# A minibinder against a tetratricopeptide repeat protein

A single cysteine sits amid the helical site considered here, with glutamates, small hydrophobic residues, a histidine and two arginines around it. The site belongs to a tetratricopeptide repeat protein from Candidatus Peregrinibacteria.

Target, possibly one domain of the protein: MMAERAPQDVSATDVEIECLQEHLRAVYGDSERGGPVLARLGDALCQAGRLQEALGRYEAAAGHLRTTNQMHEHDDVLRRISEVRELLRKRQSTPGQTIEEGAE

Starting binder, 93 residues: SNEIKVDIYDMLEVSMESVEKPDSKKAKNSLKEKKKTIKRAKGNPQYTKPLKMFLMMTKIAISKAENMPDSEEREELLEVLEEEKEALEEALA

The predicted pose of the binder on its target:
């Protein structure tokens, strides 16, 4: 059940998200490095249950990965996008488990 | 310059990758360069946050490696990651 999470696992994922955000800032303007970092940030956000945010990071990653011709990683990210969209669709149709999207 | 900062973030990602796709030889081969970079960053305030994040990620990687099934690969990864952790702790002391 997703209602109960180990505090240790949540804390570690939050640290990973923060590290990836700092990594992303450090590689600003470098699309070749930025694509993979965005993809890993999407993965960490998924692990934290922040699916709408993860989708945004994956979509940005896909753009960078395509532009820099990193096609194996690009194809992996497209698969992740499809998986996250399906999870979001299922959550919206599952009674009692609605996660509100960001205000903007 | 930002080169050392970017290297620190690249290296912490390598540490996480070494437990996600276990490869103790790659982990051992990268340790020497990690230690050099950590020493170059030591004592410079602009690298304190990157080094602290590297230490936190190394601790997470150690935890993940501890959850691996018992194996020579697991032991070798833990040895490398503990050396990395010690170097980071020394640099941040």
């Amino acid at each position: 059940m997703m209602a109960e999470r180990a505090p240790q696992d949540v804390s570690a994922t939050d640290v990973e998200i923060e590290c990836l955000q700092e990594h992303l800032r450090a590689v600003y303007g470098d699309s070749e490095r930025g694509g993979p970092v965005l993809a890993r940030l999407g993965d960490a956000l998924c692990q934290a249950g922040r699916l709408q945010e993860a989708l945004g990071r994956y979509e940005a990653a896909a753009g960078h990965l395509r532009t820099t011709n990193q096609m194996h990683e690009h194809d992996d990210v497209l698969r992740r996008i499809s998986e996250v969209r399906e999870l979001l669709r299922k959550r919206q149709s599952t009674p009692g488990q609605t996660i509100e999207e960001g205000a903007e | 310059s930002n080169e050392i900062k970017v290297d620190i973030y690249d290296m912490l990602e390598v540490s996480m990758e070494s437990v996600e796709k276990p490869d103790s030889k790659k982990a051992k081969n990268s340790l020497k360069e990690k230690k050099k970079t950590i020493k170059r960053a030591k004592g410079n305030p602009q690298y304190t946050k990157p080094l602290k994040m590297f230490l936190m990620m190394t601790k997470i990687a150690i935890s993940k490696a501890e959850n691996m099934p018992d194996s020579e690969e697991r032991e070798e990864l833990l040895e490398v990651l503990e050396e990395e952790k010690e170097a980071l702790e020394e640099a941040l002391a």

All structures here are computed, and every verdict on binding is a prediction from a modelled interface, not a measurement.

The binder's first helix runs past target H23, A26 and V27, offering D10 to target R33 and E13 to target R40. Its third helix lays K49, M53, M56, M57 and I60 along the target from E22 back to A12. Each round mutates the parent sequence, meaning the best binder so far.

## Round 1: Y to F at position 9, E to M at 13, Q to E at 46

According to the structural model, these mutations increase binding, and all three enter the parent sequence. In the first helix, F9 covers target E22, H23 and A26 as tyrosine did, so the hydroxyl looks dispensable. M13 still lies against target L20 and R40 but gives up the salt bridge to R40, which binder E17 picks up. Position 46 stays out of contact. No mutation can be credited alone.

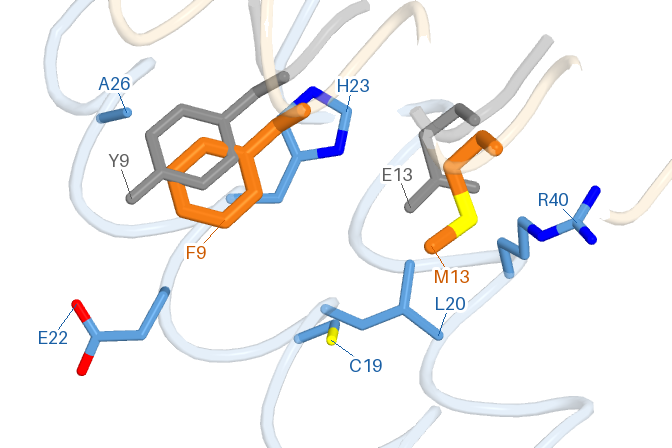
Y to F at 9 and E to M at 13 near target H23 and R40, with old side chains gray, new ones orange and target residues blue. Dashes in these pictures mark polar contacts in a single prediction; the text follows the consensus of the predictions, so the two can differ.

## Round 2: K to P at position 49, K to A at 52, I to E at 60

Against the parent sequence, predicted affinity falls sharply. Proline loses the lysine's salt bridge to target E22 and may distort the third helix. E60 only grazes target A12, where isoleucine covered both A12 and V15, a nonpolar patch with little to offer a carboxylate. Position 52 touches the target in neither form.

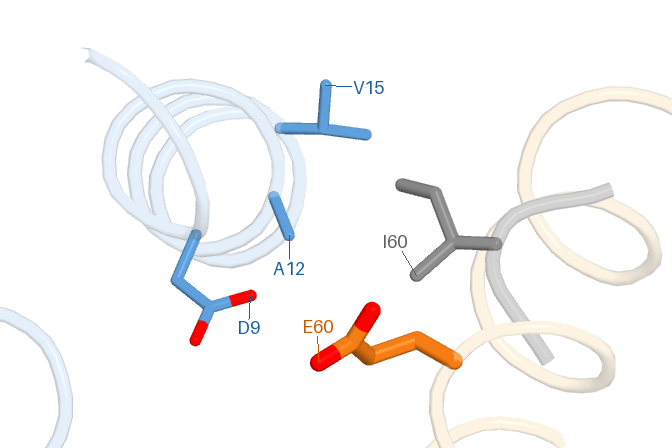
I to E at 60, with target D9, A12 and V15.

## Round 3: D to E at position 10

The modelled interface is likely better than the parent's, and E10 is carried forward. Both acids pair with target R33, and in this model glutamate actually loses the hydrogen bond to target H23. The contacts therefore don't explain the gain, though the extra methylene may let the carboxylate meet the arginine more comfortably.

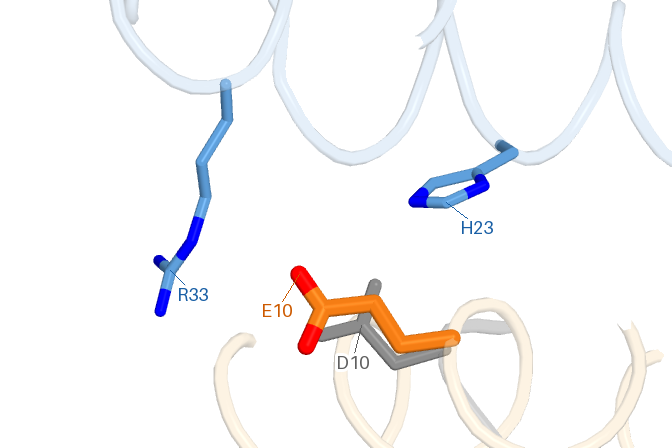
D to E at 10, with target H23 and R33.

## Round 4: N to F at position 2, V to A at 6

The model predicts much weaker binding for this pair. In the loop before the first helix, F2 trades a hydrogen bond to the backbone of target A26 for packing against A26 and V27. Alanine at 6 hardly reaches target A26, V27 and R33, all of which valine touched. That hollow is a plausible cost, and a new salt bridge from binder D7 to R33 doesn't rescue the design.

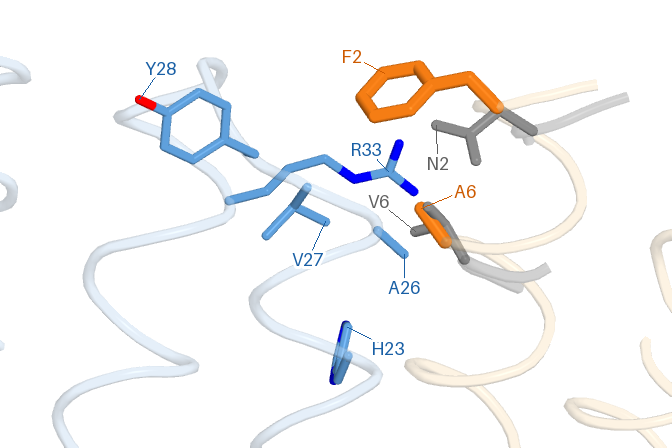
N to F at 2 and V to A at 6, near target A26, V27 and R33.

## Round 5: E to Q at position 10

Relative to the parent sequence, this mutation lowers predicted affinity. Glutamine is about the size of glutamate but neutral, so the salt bridge to target R33 goes, leaving only glancing contact with R33 and H23. With nothing else changed, this is good evidence that the charge matters.

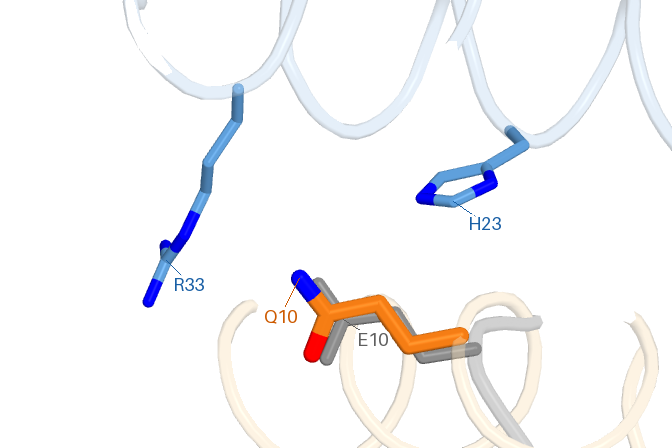
E to Q at 10, with target H23 and R33.

## Round 6: E to G at position 3, F to L at 9, E to I at 17

The predicted interface is likely far worse than the parent's. Glycine removes another salt bridge to target R33 and may loosen the start of the first helix. L9 holds target E22 and H23 but no longer reaches A26, which binder K5 also leaves. Position 17 merely brushes target R40 before and after. The lost charge and the lost ring could both contribute.

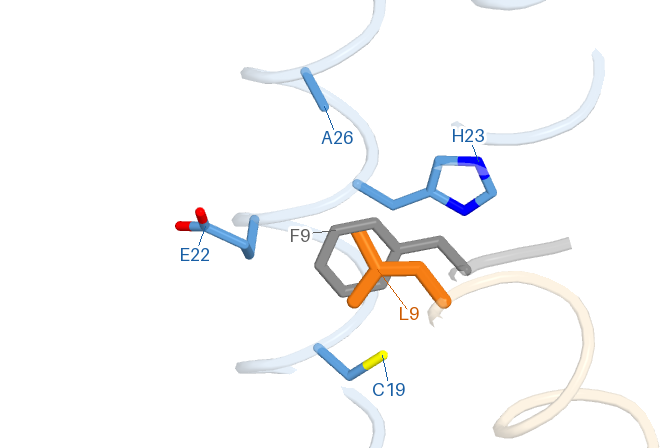
F to L at 9, with target C19, E22, H23 and A26.

## Round 7: P to G at position 22, K to R at 26, E to D at 73

In the model, binding is essentially unaffected, and the parent sequence stays. These binder positions lie in a loop, the second helix and the fourth, and none makes lasting contact with the target. Binder L12 slips off target C19 without evident cost.

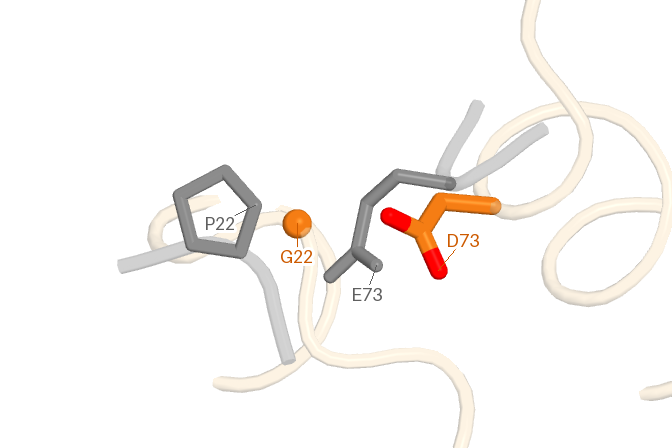
P to G at 22 and E to D at 73, with no target residue close enough to draw.

## Round 8: E to D at position 10, T to N at 48

With the parent sequence as baseline, predicted affinity drops. Aspartate keeps the salt bridge to target R33 and recovers the hydrogen bond to H23, while position 48 stays clear of the target. N48 may play a part, but the result agrees with round 3: the longer acid seems to fit better.

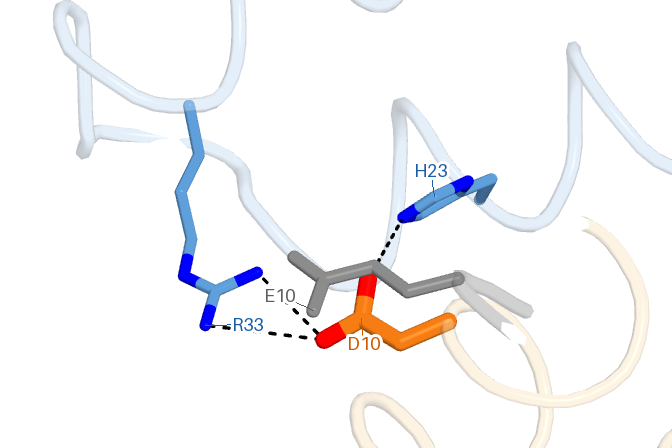
E to D at 10, with target H23 and R33.

## Round 9: E to Y at position 3, V to E at 6, E to M at 10

The predicted interface is much worse, and the binder has no reliable placement from which to read contacts. Both glutamates that paired with target R33 are gone, and a charge replaces the valine that sat against target A26 and V27. Either could plausibly unseat the first helix.

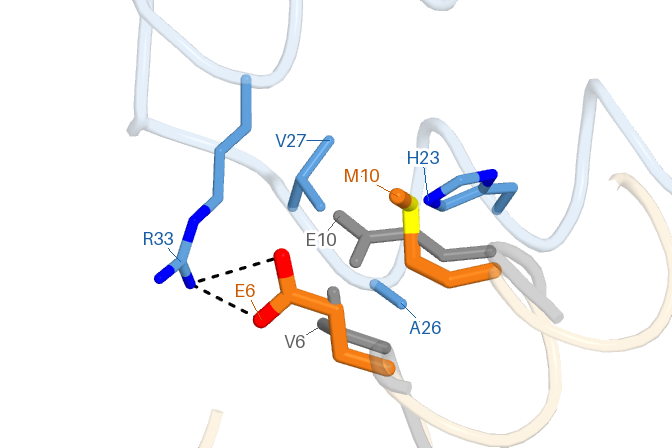
V to E at 6 and E to M at 10, with target H23, A26, V27 and R33.

## Round 10: N to D at position 2, E to S at 10, I to A at 60

According to the model, binding decreases greatly. D2 loses the hydrogen bond to the backbone of target A26. Serine, short and neutral, gives up target R33 and only skims H23. A60 keeps target A12 but falls short of V15. Both binding helices lose contacts, so the blame can't be assigned.

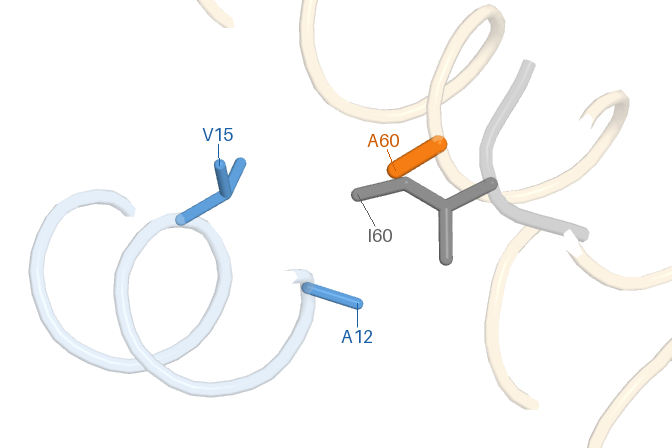
I to A at 60, with target A12 and V15.

## Round 11: F to N at position 9, E to Y at 17, E to D at 20

Predicted affinity falls far below the parent's, and the model cannot dock the binder with confidence. Binder E17 was marginal, and binder E20 sat near the like charge of target E16. I suspect position 9 most, since a small polar amide can hardly replace a ring spread across target E22, H23 and A26.

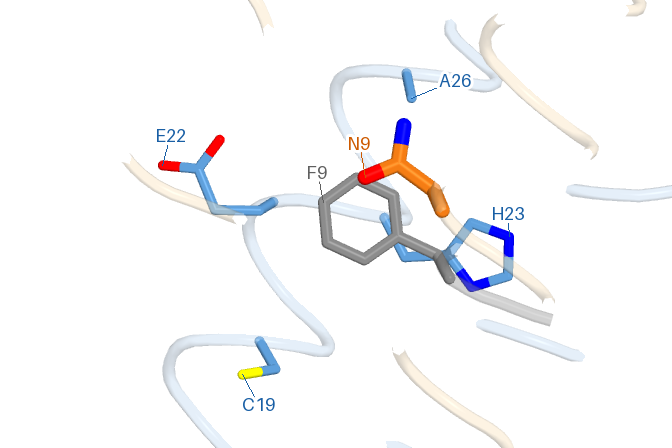
F to N at 9, with target C19, E22, H23 and A26.

## Round 12: K to I at position 49, M to W at 56

The modelled interface is likely much poorer than the parent's. Isoleucine cannot pair with target E22 and drops out of contact. Tryptophan rests on target V15 as methionine did, its bulk finding no new partner. The lost salt bridge is the visible cost, although crowding at 56 is also possible.

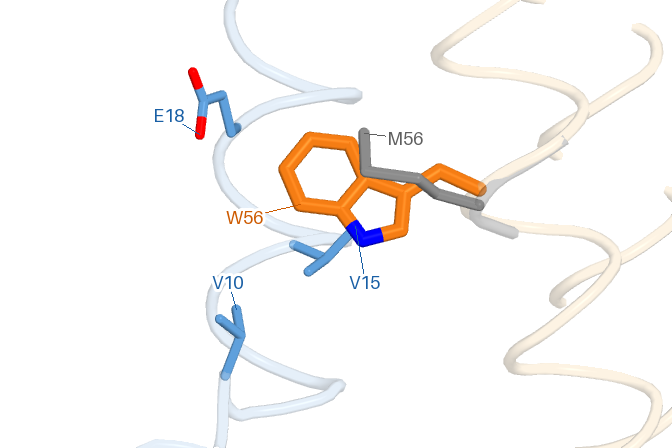
M to W at 56, with target V10, V15 and E18.

## Round 13: E to N at position 10, K to E at 49

The model has these mutations weakening binding severely. N10 hydrogen bonds to target H23 but loses the salt bridge to R33. E49 loses contact with target E22, which it would be expected to repel. Each helix gives up an ion pair, and the hydrogen bond apparently cannot compensate.

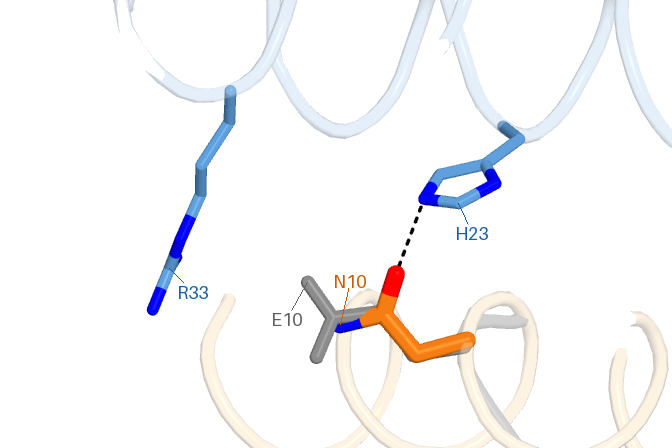
E to N at 10, with target H23 and R33.

## Round 14: E to R at position 10, M to K at 13

Compared with the parent sequence, predicted affinity collapses, and no trustworthy bound arrangement emerges. E10 had paired with target R33, and M13 had lain against target L20 and R40. Both positions now bring a positive charge to an arginine, so repulsion is the natural reading.

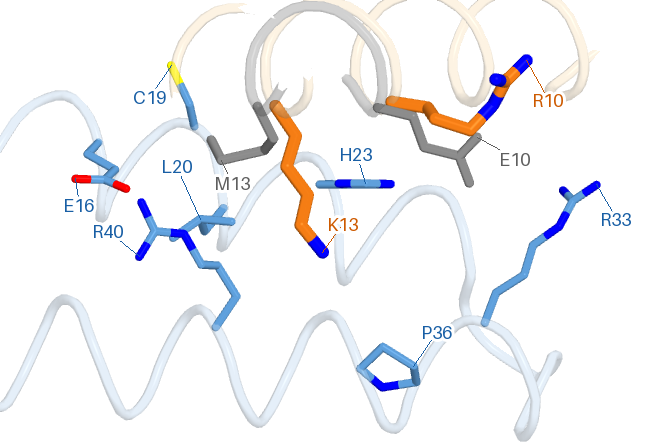
E to R at 10 and M to K at 13, near target H23, R33 and R40.

## Round 15: L to I at position 12, M to A at 56

The predicted interface is likely better than the parent's, and both mutations are kept. I12 touches target C19 as leucine did, while A56 nearly lets go of target V15. Binder F9 now also reaches C19, and binder M13 shifts from target L20 to H23. The helices may settle more snugly, but similar shifts accompanied the loss in round 2, so the contacts leave the gain unexplained.

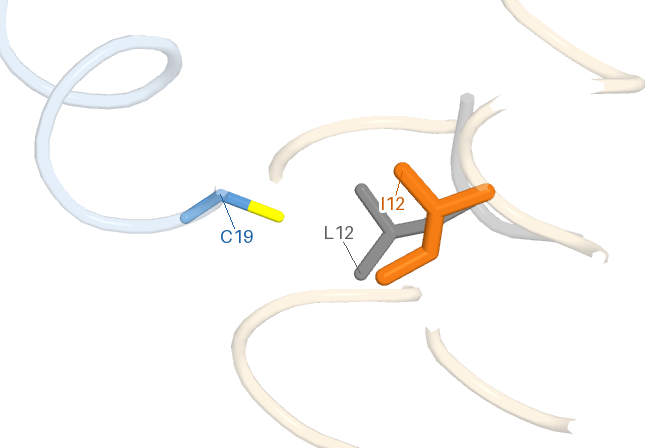
L to I at 12, with target C19.

## Round 16: R to K at position 40, E to D at 73

The model leaves binding about where it was, so the parent sequence stands. Binder positions 40 and 73 sit in the second and fourth helices, out of steady contact with the target, and both swaps preserve charge.

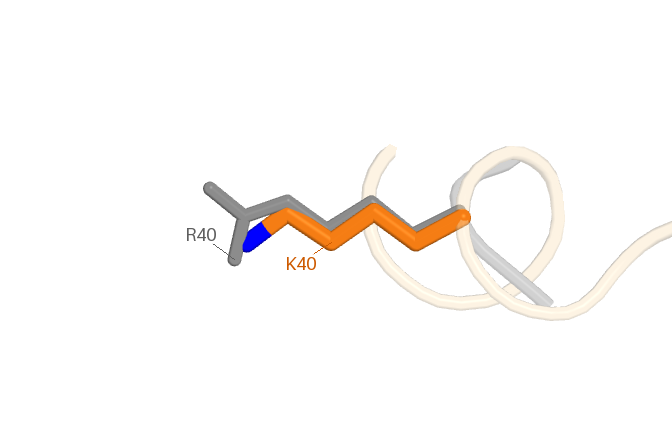
R to K at binder position 40, with no target residue close enough to draw.

## Round 17: F to W at position 9, E to Y at 10

Against the parent sequence, predicted affinity drops steeply. W9 keeps target C19, E22 and H23 but loses A26. Y10 just brushes H23, forfeiting the salt bridge to target R33 and the hydrogen bond to H23 that glutamate makes in the current parent's model. Binder K5 and M53 also lose contacts, suggesting that the larger rings disturb the fit.

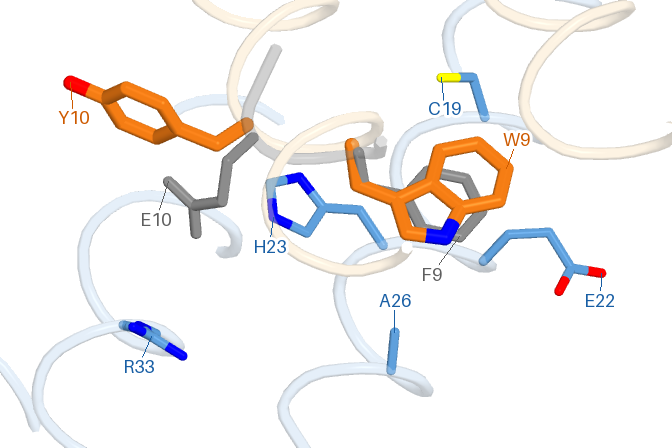
F to W at 9 and E to Y at 10, near target H23, A26 and R33.

## What the target wants

The best design comes from round 15 and differs from the start by carrying F9, E10, I12, M13, E46 and A56. It is predicted to bind far better than the starting binder, with a confidently modelled interface.

Final binder: SNEIKVDIFEMIMVSMESVEKPDSKKAKNSLKEKKKTIKRAKGNPEYTKPLKMFLAMTKIAISKAENMPDSEEREELLEVLEEEKEALEEALA

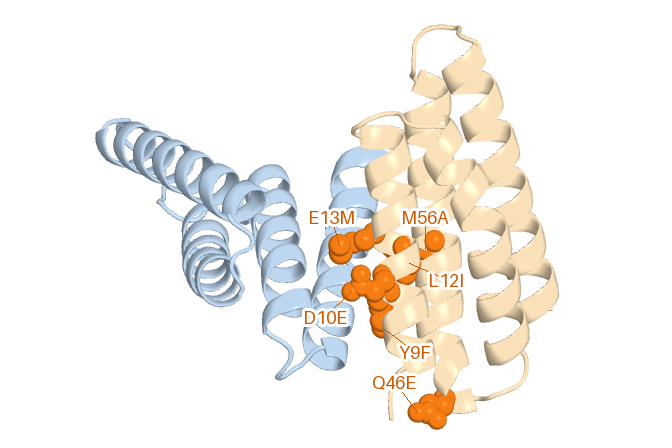
The final complex, with the target pale blue, the binder pale orange and side chains that differ from the start as orange spheres.

The predictions favor a largely nonpolar core flanked by complementary charges. On the binder's first helix, that means valine at 6 against target A26 and V27, phenylalanine at 9 across target C19, E22, H23 and A26, isoleucine at 12 on C19, and methionine at 13 against H23 and R40. The best-supported preference is glutamate at 10, facing target R33, where single mutations rank it above both aspartate and glutamine.

On the third helix, the models favor lysine at 49 for target E22 and isoleucine at 60 over target A12 and V15, while position 56 can be small. Binder M53 and M57 flank target C19 but are never varied.

The predictions argue against neutral residues at 10, positive charges facing the target's arginines, losing the lysine at 49, shrinking or charging 6 and 60, and replacing the ring at 9 with leucine, asparagine or tryptophan. Apart from position 10, these cautions rest on mutations made in combination, so they are less certain.